The target is a DUF1311 domain-containing protein from Sphingomonadaceae, and the sequence used may be a single domain of it. The site lies across several helices and their connecting loops, and mixes acidic and nonpolar side chains with exposed backbone. The binder is a 119-residue nanobody, numbered sequentially rather than by an antibody scheme. All structures and binding outcomes described here are computed, and none comes from an experiment.

Target: MKTFMLAAATIALTVPTMLGAQEWIPAQERRLSAGYNDCVKAADGVMPDTIQCTQAEHGKQDARLNQAYRMVMTRLSAARRGVLRNSQRDWIRERDGTCQRRWDEAGGGQASDLEQSSCLLRQTIARTMWLERYR

Starting nanobody: QVKLQESGGGLVQPGESLTLSCAVSVRDFSDLGLGWYRQAPGKQREMVASISRKGKAYYLDSVKGRFTVSRDNTKNTVKLQMNSLKPEDTAIYYCNALDVAYPYPVDYWGQGTQVTVSS

Predicted structure:
Amino acid sequence: MKTFMLAAATIALTVPTMLGAQEWIPAQERRLSAGYNDCVKAADGVMPDTIQCTQAEHGKQDARLNQAYRMVMTRLSAARRGVLRNSQRDWIRERDGTCQRRWDEAGGGQASDLEQSSCLLRQTIARTMWLERYR
Amino acid sequence: QVKLQESGGGLVQPGESLTLSCAVSVRDFSDLGLGWYRQAPGKQREMVASISRKGKAYYLDSVKGRFTVSRDNTKNTVKLQMNSLKPEDTAIYYCNALDVAYPYPVDYWGQGTQVTVSS
Repeated sequence: MKTFMLAAATIALTVPTMLGAQEWIPAQERRLSAGYNDCVKAADGVMPDTIQCTQAEHGKQDARLNQAYRMVMTRLSAARRGVLRNSQRDWIRERDGTCQRRWDEAGGGQASDLEQSSCLLRQTIARTMWLERYR
Repeated sequence: QVKLQESGGGLVQPGESLTLSCAVSVRDFSDLGLGWYRQAPGKQREMVASISRKGKAYYLDSVKGRFTVSRDNTKNTVKLQMNSLKPEDTAIYYCNALDVAYPYPVDYWGQGTQVTVSS
């Protein structure tokens, strides 16, 4: 089960390179905070400052993820809470593993820190949206 | 799409100088932050120099006073002047561009150019 989800995610990442576009969709982009946008603007294209902006935003979005998860859990039966709990643990491992591979593939150091933090940020937003629609 | 092409690498003696150049194919070069990174064998890639959209430069401590980054917004180039080269500066040097015009930053990399300072 878990292995198939990782393979699907990595396959999707390799296909869009012909378009040059990022994997963000507009609904996810709209979830980025105004504070994040102001931080990136002030960074003025300086990589270390941009990484700090992205990491700070991921912290905010991680808190929103945890809030969405807790809200769903209050509405579920005991059996369905067990299912979601396991799904969330598996998803966290898959997110962290995928984004670590982005870090490794980018060569390490500050260049890799942006790739990893952007990966964490996007996936955390996407999961939060999924949880908000969980029935 | 943004494309980056480095040039100017080579083999030099300690104390000599090299100038790296990076040609950037993009519509809005002035919207990019730019930088130079290096990766020595068995090491992680590290920032050597960064230059903001407005032209403010930042340097790794070990290269301050020896290296100078500059940008030319009319030729769409970023350069790294490397003076007083040491064997420890031996690495593949990569050009980097950071586009902050999107709602989220997008980075681009060149393929790298080898700099070798003989020991």

In the starting model, the binder's CDR2 gathers around target D44 through S52, R53 and K54, while its Y58 rests against target V46. CDR3 stretches from target E29 across V40, M47 and T50 to L114, and the framework meets the loop around target G107. Mutations always refer to the binder, and each candidate is built on and compared with the running best, initially this starting design.

The first candidate, G33A/K54R/Y58N, is far less likely to bind, by the model. Beforehand, G33 in CDR1 grazes target G45, K54 hydrogen-bonds through its backbone to target D44, and Y58 covers target V46. The variant cannot be placed reliably, so its contacts are unknown. Replacing an aromatic ring with a short amide could leave the valine uncovered, but Y58N is not tested alone.

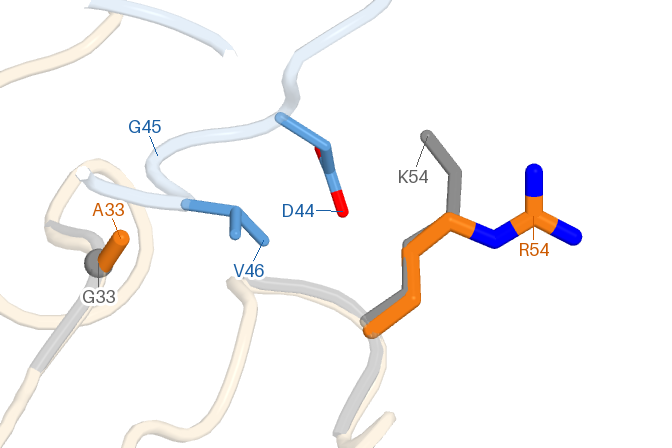
K54R and G33A, laid onto the earlier design's pose near target D44, G45 and V46, with old side chains in gray, new ones in orange and target residues in blue. Each close-up shows one of several predicted models, with close polar atoms joined by dashes; the description keeps to bonds found in a majority of the models.

With S52T/Y58D/D107A, the modelled interface deteriorates sharply, and again no dependable pose emerges. The mutations add a branch to the serine that hydrogen-bonds to target D44, put a carboxylate in place of the ring on target V46, and trim the CDR3 side chain that touches target L114. Both candidates so far lose Y58, which suggests that the ring matters without proving it.

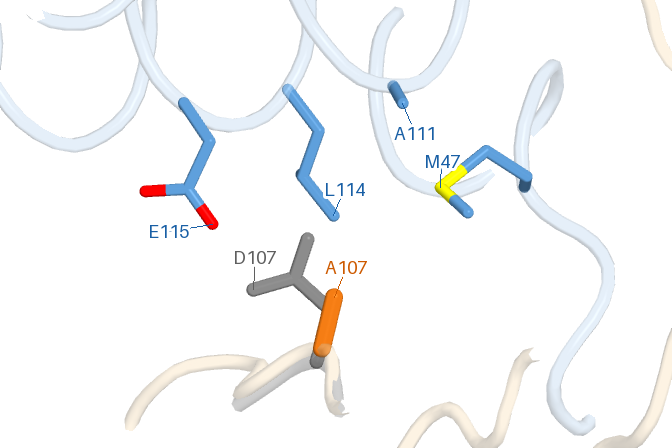
D107A beside target M47, A111, L114 and E115.

G33A/K54R/D107L is predicted to bind more weakly. A33 now sits against target G45, and R54 forms a salt bridge with target D44. L107 removes the like-charge pairing of binder D107 with target E115, and touches that glutamate along with target M47, A111 and L114. However, the framework loses its contacts with target G107, W103 and P48. Those losses may outweigh the gains, and leucine offers the neighboring carboxylate no hydrogen bond.

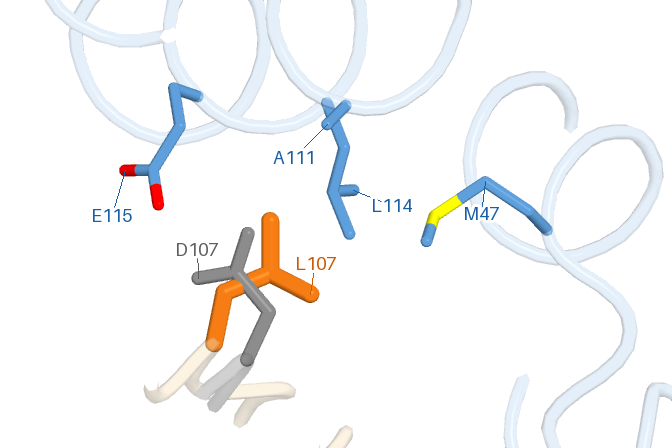
D107L among target M47, A111, L114 and E115.

K54R alone leaves predicted binding about the same. Arginine keeps the lysine's backbone hydrogen bond and contact with target D44 and adds a salt bridge, while framework Q44 and R45 lose contacts with target G108 and G107. The extra ion pair brings no evident net benefit, perhaps because binder R53 already pairs with that aspartate.

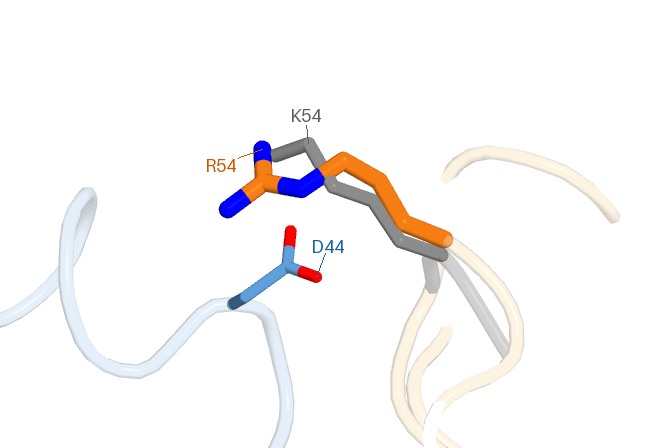
K54R next to target D44.

The model likewise sees little difference with F29L/K54R. Neither phenylalanine nor leucine at CDR1 position 29 holds a steady contact with the target. R54 again pairs with target D44, and binder R45 again loses its backbone hydrogen bond to target G107. The starting design remains the running best.

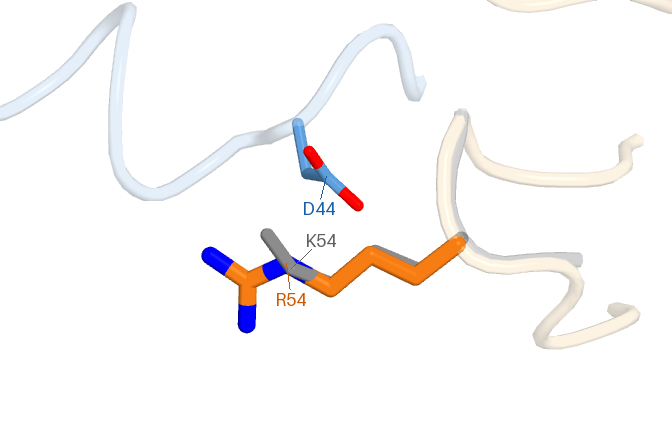
K54R and its neighbor, target D44.

K54R/Y102R/D107Q is predicted to bind more tightly and becomes the running best. Where binder D107 held a negative charge near target E115, Q107 hydrogen-bonds to that glutamate and to the backbone of target A111, while lying against target M47, A111 and L114. R54 makes its usual salt bridge, and position 102 has no steady contact before or after. Contacts with target G107, P48 and, from binder P105, V40 are lost. Turning repulsion into hydrogen bonding is the likeliest explanation, and would account for glutamine faring better than leucine, although a contribution from Y102R cannot be excluded.

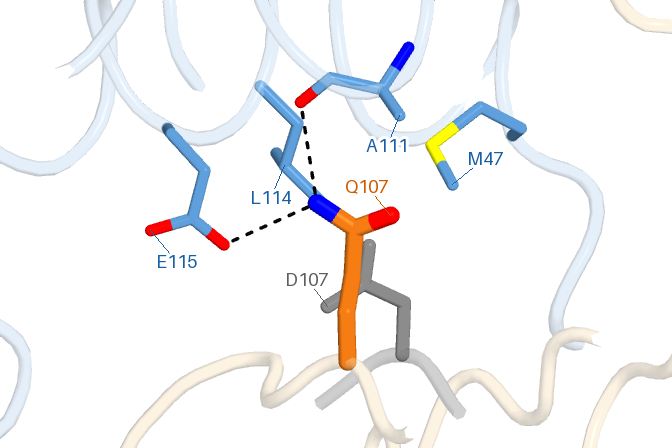
D107Q with target M47, A111, L114 and E115.

The modelled interface improves with A57T/Y104F, and both mutations are carried forward. CDR2 position 57 stays clear of the target. In CDR3, Y104 had leaned on target W24, whereas F104 settles among target Q28, E29, L32, L121, R122 and I125. Nearby, binder R102 gains a salt bridge with target E29, and binder P103 reaches target L32. Without a hydroxyl to satisfy, the ring can plausibly enter this partly nonpolar pocket more easily. The contacts point to Y104F, though the two mutations are not separated.

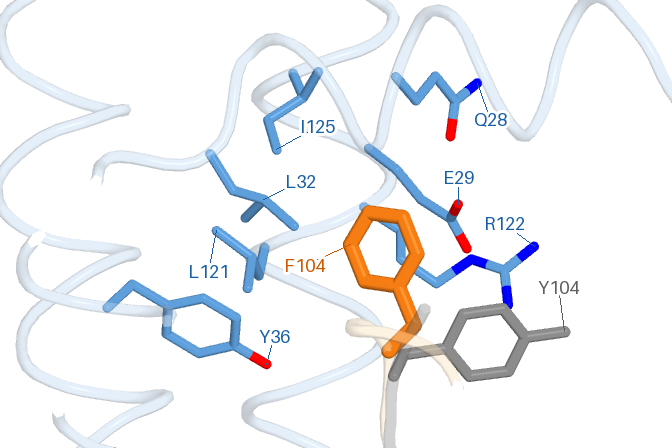
Y104F amid target Q28, E29, L32, Y36, L121, R122 and I125.

G33A on its own makes no appreciable difference to predicted binding and is not kept. The added methyl firms up a marginal contact with target G45, and framework Y37 reaches target A111. In exchange, binder R53 loses part of its hold on target D44, and binder L98 leaves target M47. Alanine appears to be tolerated here, so it is an unlikely main cause of the earlier declines.

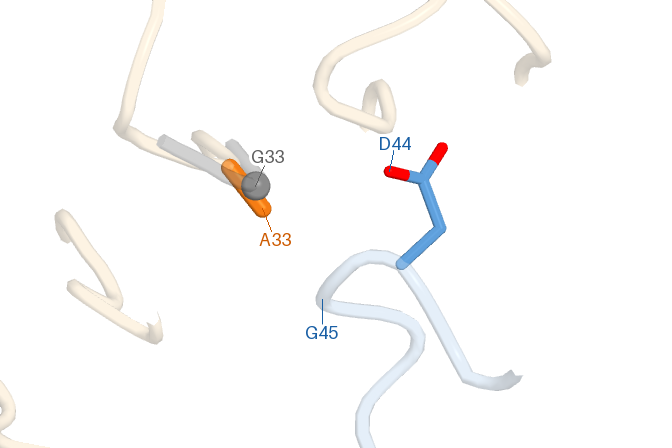
G33A near target D44 and G45.

R53Y/R54L is predicted to bind worse. Both arginines had formed salt bridges with target D44. Y53 retains the hydrogen bond between backbones and touches target D44 and G45, while L54 stays against the aspartate but loses its backbone hydrogen bond. The carboxylate is left with no positive partner at these positions, and added nonpolar bulk seems a poor substitute.

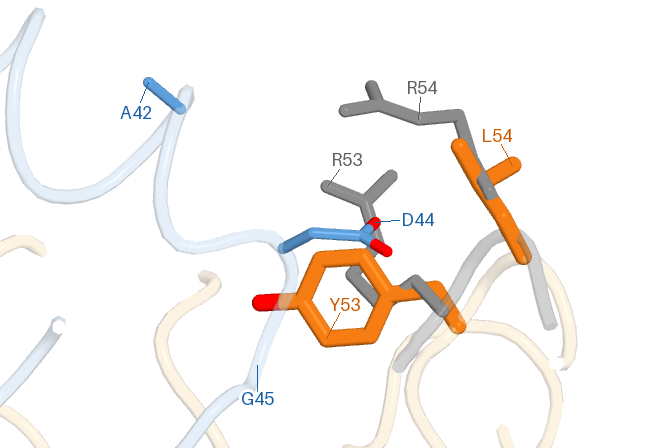
R53Y and R54L around target A42, D44 and G45.

For G33A/N96T/F104R, predicted binding falls steeply, and the model settles on no trustworthy pose. N96 in CDR3 had only brushed target M47, and G33A alone is neutral. Suspicion therefore falls on F104R, which would put a charge where the ring had met target L32, L121 and I125, close to the positive target R122. A role for N96T remains possible.

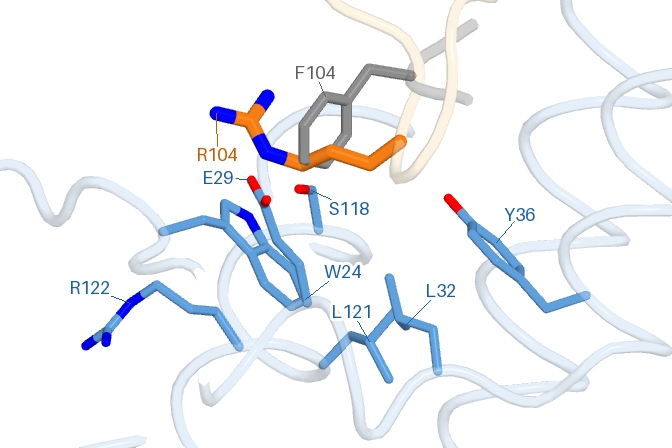
F104R near target W24, E29, L32, Y36, S118, L121 and R122.

P103G is about as likely to bind as the running best, by the model, and is not adopted. Glycine gives up the proline ring's contacts with target E29 and L32 but keeps the backbone hydrogen bond to target Y36. Binder Q107 meanwhile trades contact with target M47 for E115. The proline side chain thus seems dispensable, at least while the backbone interaction survives.

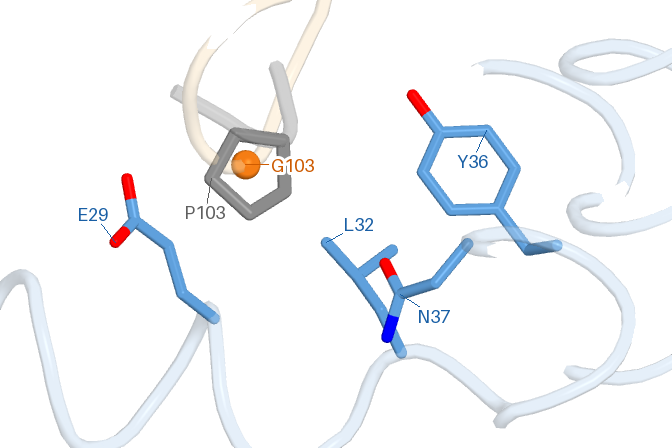
P103G beside target E29, L32, Y36 and N37.

The reversion R54K also leaves the prediction essentially unchanged, so R54 stays. Lysine loses the salt bridge to target D44 but still touches it and hydrogen-bonds to it through the backbone. This agrees with the forward mutation, and suggests that R53Y/R54L suffered from more than losing the salt bridge at position 54.

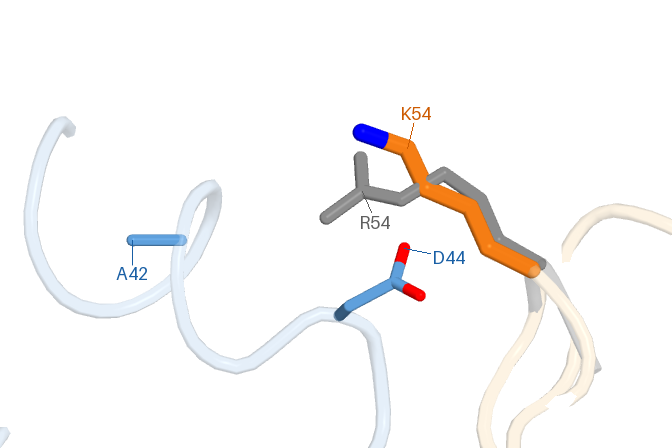
R54K next to target A42 and D44.

N96Q is predicted to bind better and becomes the running best. Longer by a methylene, glutamine rests against target M47, which asparagine scarcely reached. The framework contacts also rearrange: binder Y37 touches and hydrogen-bonds to target Q110, and binder M47 regains target P48, while binder Q44 and R45 release target G108 and G107. The gain belongs to this one mutation, though it may arise from the direct contact, the reseated framework or both.

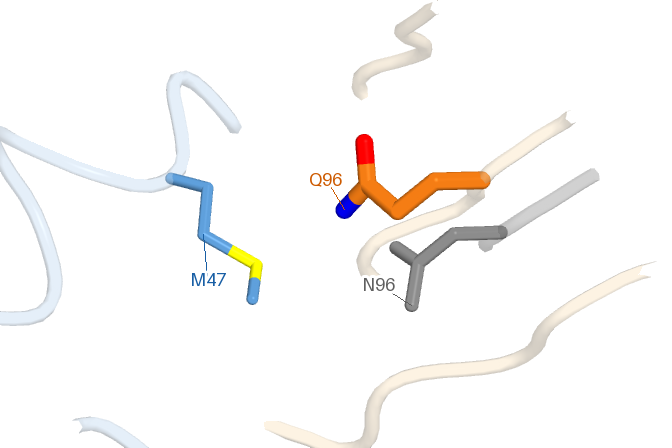
N96Q beside target M47.

G33R/L98F/F104W is predicted to bind much more weakly. R33 hydrogen-bonds to the backbone of target D44 and G45, and F98 keeps target G45 and T50 but exchanges M47 for L114. W104 lies against target W24 and E29, outside the pocket that held phenylalanine. The pose shifts, with the framework returning to the target's G107 loop and leaving Q110 and P48. Enlarging all three side chains probably spoils the fit, but their individual effects are unresolved.

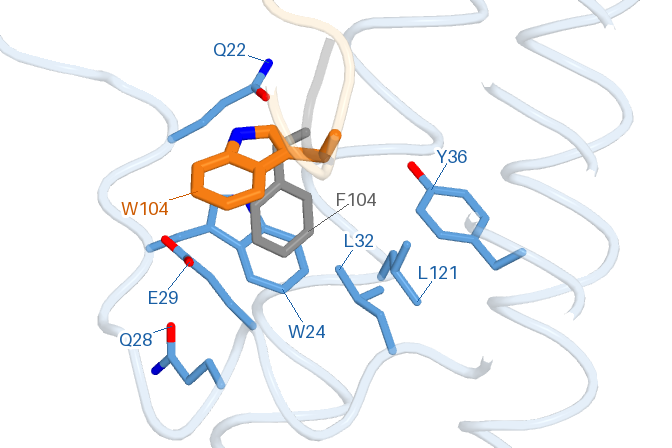
F104W near target Q22, W24, Q28, E29, L32, Y36 and L121.

The modelled interface deteriorates markedly with S50T/S52W. In CDR2, T50 loses the serine's faint contact with target V46, and W52 leans on that valine instead of hydrogen-bonding to target D44. The framework again abandons target Q110 and P48 for the loop around G107. An indole is probably too large to serve where a small hydroxyl met the aspartate, although S50T may contribute.

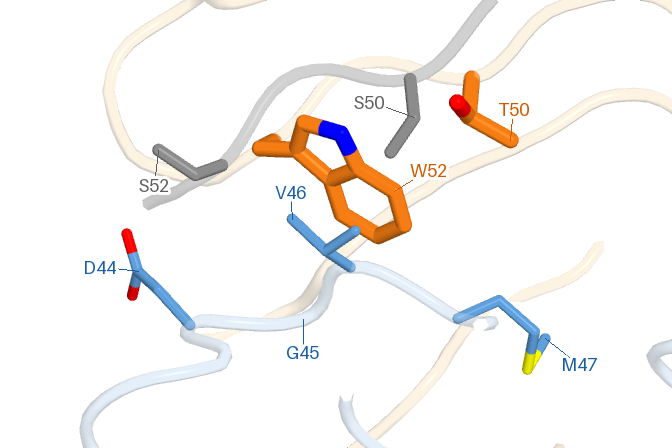
S52W and S50T by target D44, G45, V46 and M47.

S52I/Y58F is also far less likely to bind, by the model. I52 touches target D44 and G45 but has no side-chain hydrogen-bond donor, and F58 preserves the ring contact with target V46. The framework makes much the same exchange as in the previous candidate. Loss of the serine's hydrogen bond is the more apparent cause, though the tyrosine hydroxyl is not tested separately.

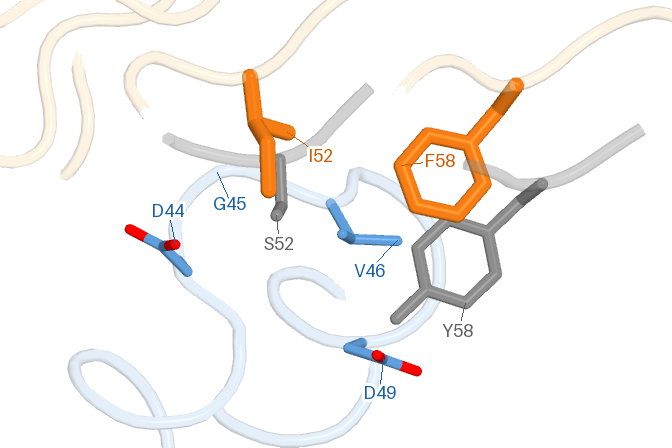
S52I and Y58F around target D44, G45, V46 and D49.

The best design overall carries K54R/A57T/N96Q/Y102R/Y104F/D107Q. It is predicted to bind far better than the starting nanobody, and the model is confident in its interface.

Final nanobody: QVKLQESGGGLVQPGESLTLSCAVSVRDFSDLGLGWYRQAPGKQREMVASISRRGKTYYLDSVKGRFTVSRDNTKNTVKLQMNSLKPEDTAIYYCQALDVARPFPVQYWGQGTQVTVSS

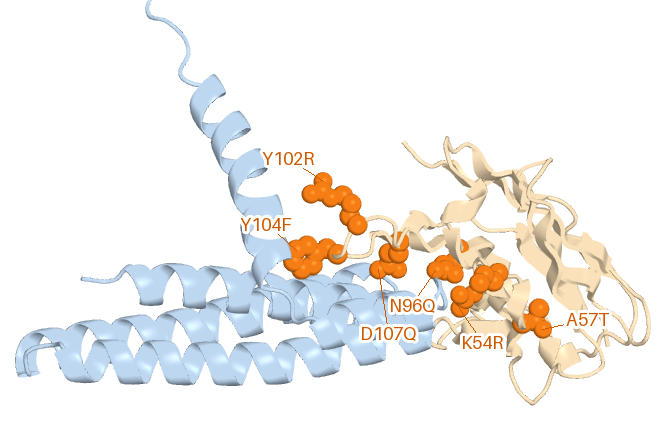
The final complex, with the target in pale blue, the binder in pale orange and the side chains that differ from the start as orange spheres.

Against this target, the predictions favor a small hydrogen-bond donor at binder position 52 and basic residues at 53 and 54 around target D44, with lysine and arginine doing equally well at 54. They favor keeping Y58 over target V46, and glutamine at 96 alongside L98 against target M47. The best designs place phenylalanine at 104 in the pocket of target L32, L121 and I125, R102 beside target E29, and a neutral amide at 107 that hydrogen-bonds to target A111 and E115. Framework contact with target Q110 and P48 accompanies the best prediction, whereas contact with the G107 loop appears expendable.

The predictions argue against stripping the positive charge from both 53 and 54, and against an acid or leucine at 107. Every candidate that replaces S52 or Y58, or puts arginine or tryptophan at 104, is predicted to bind far worse, although each carries other mutations too. Additional contacts are not enough in themselves: the model prefers side chains whose size and polarity match the patch they meet.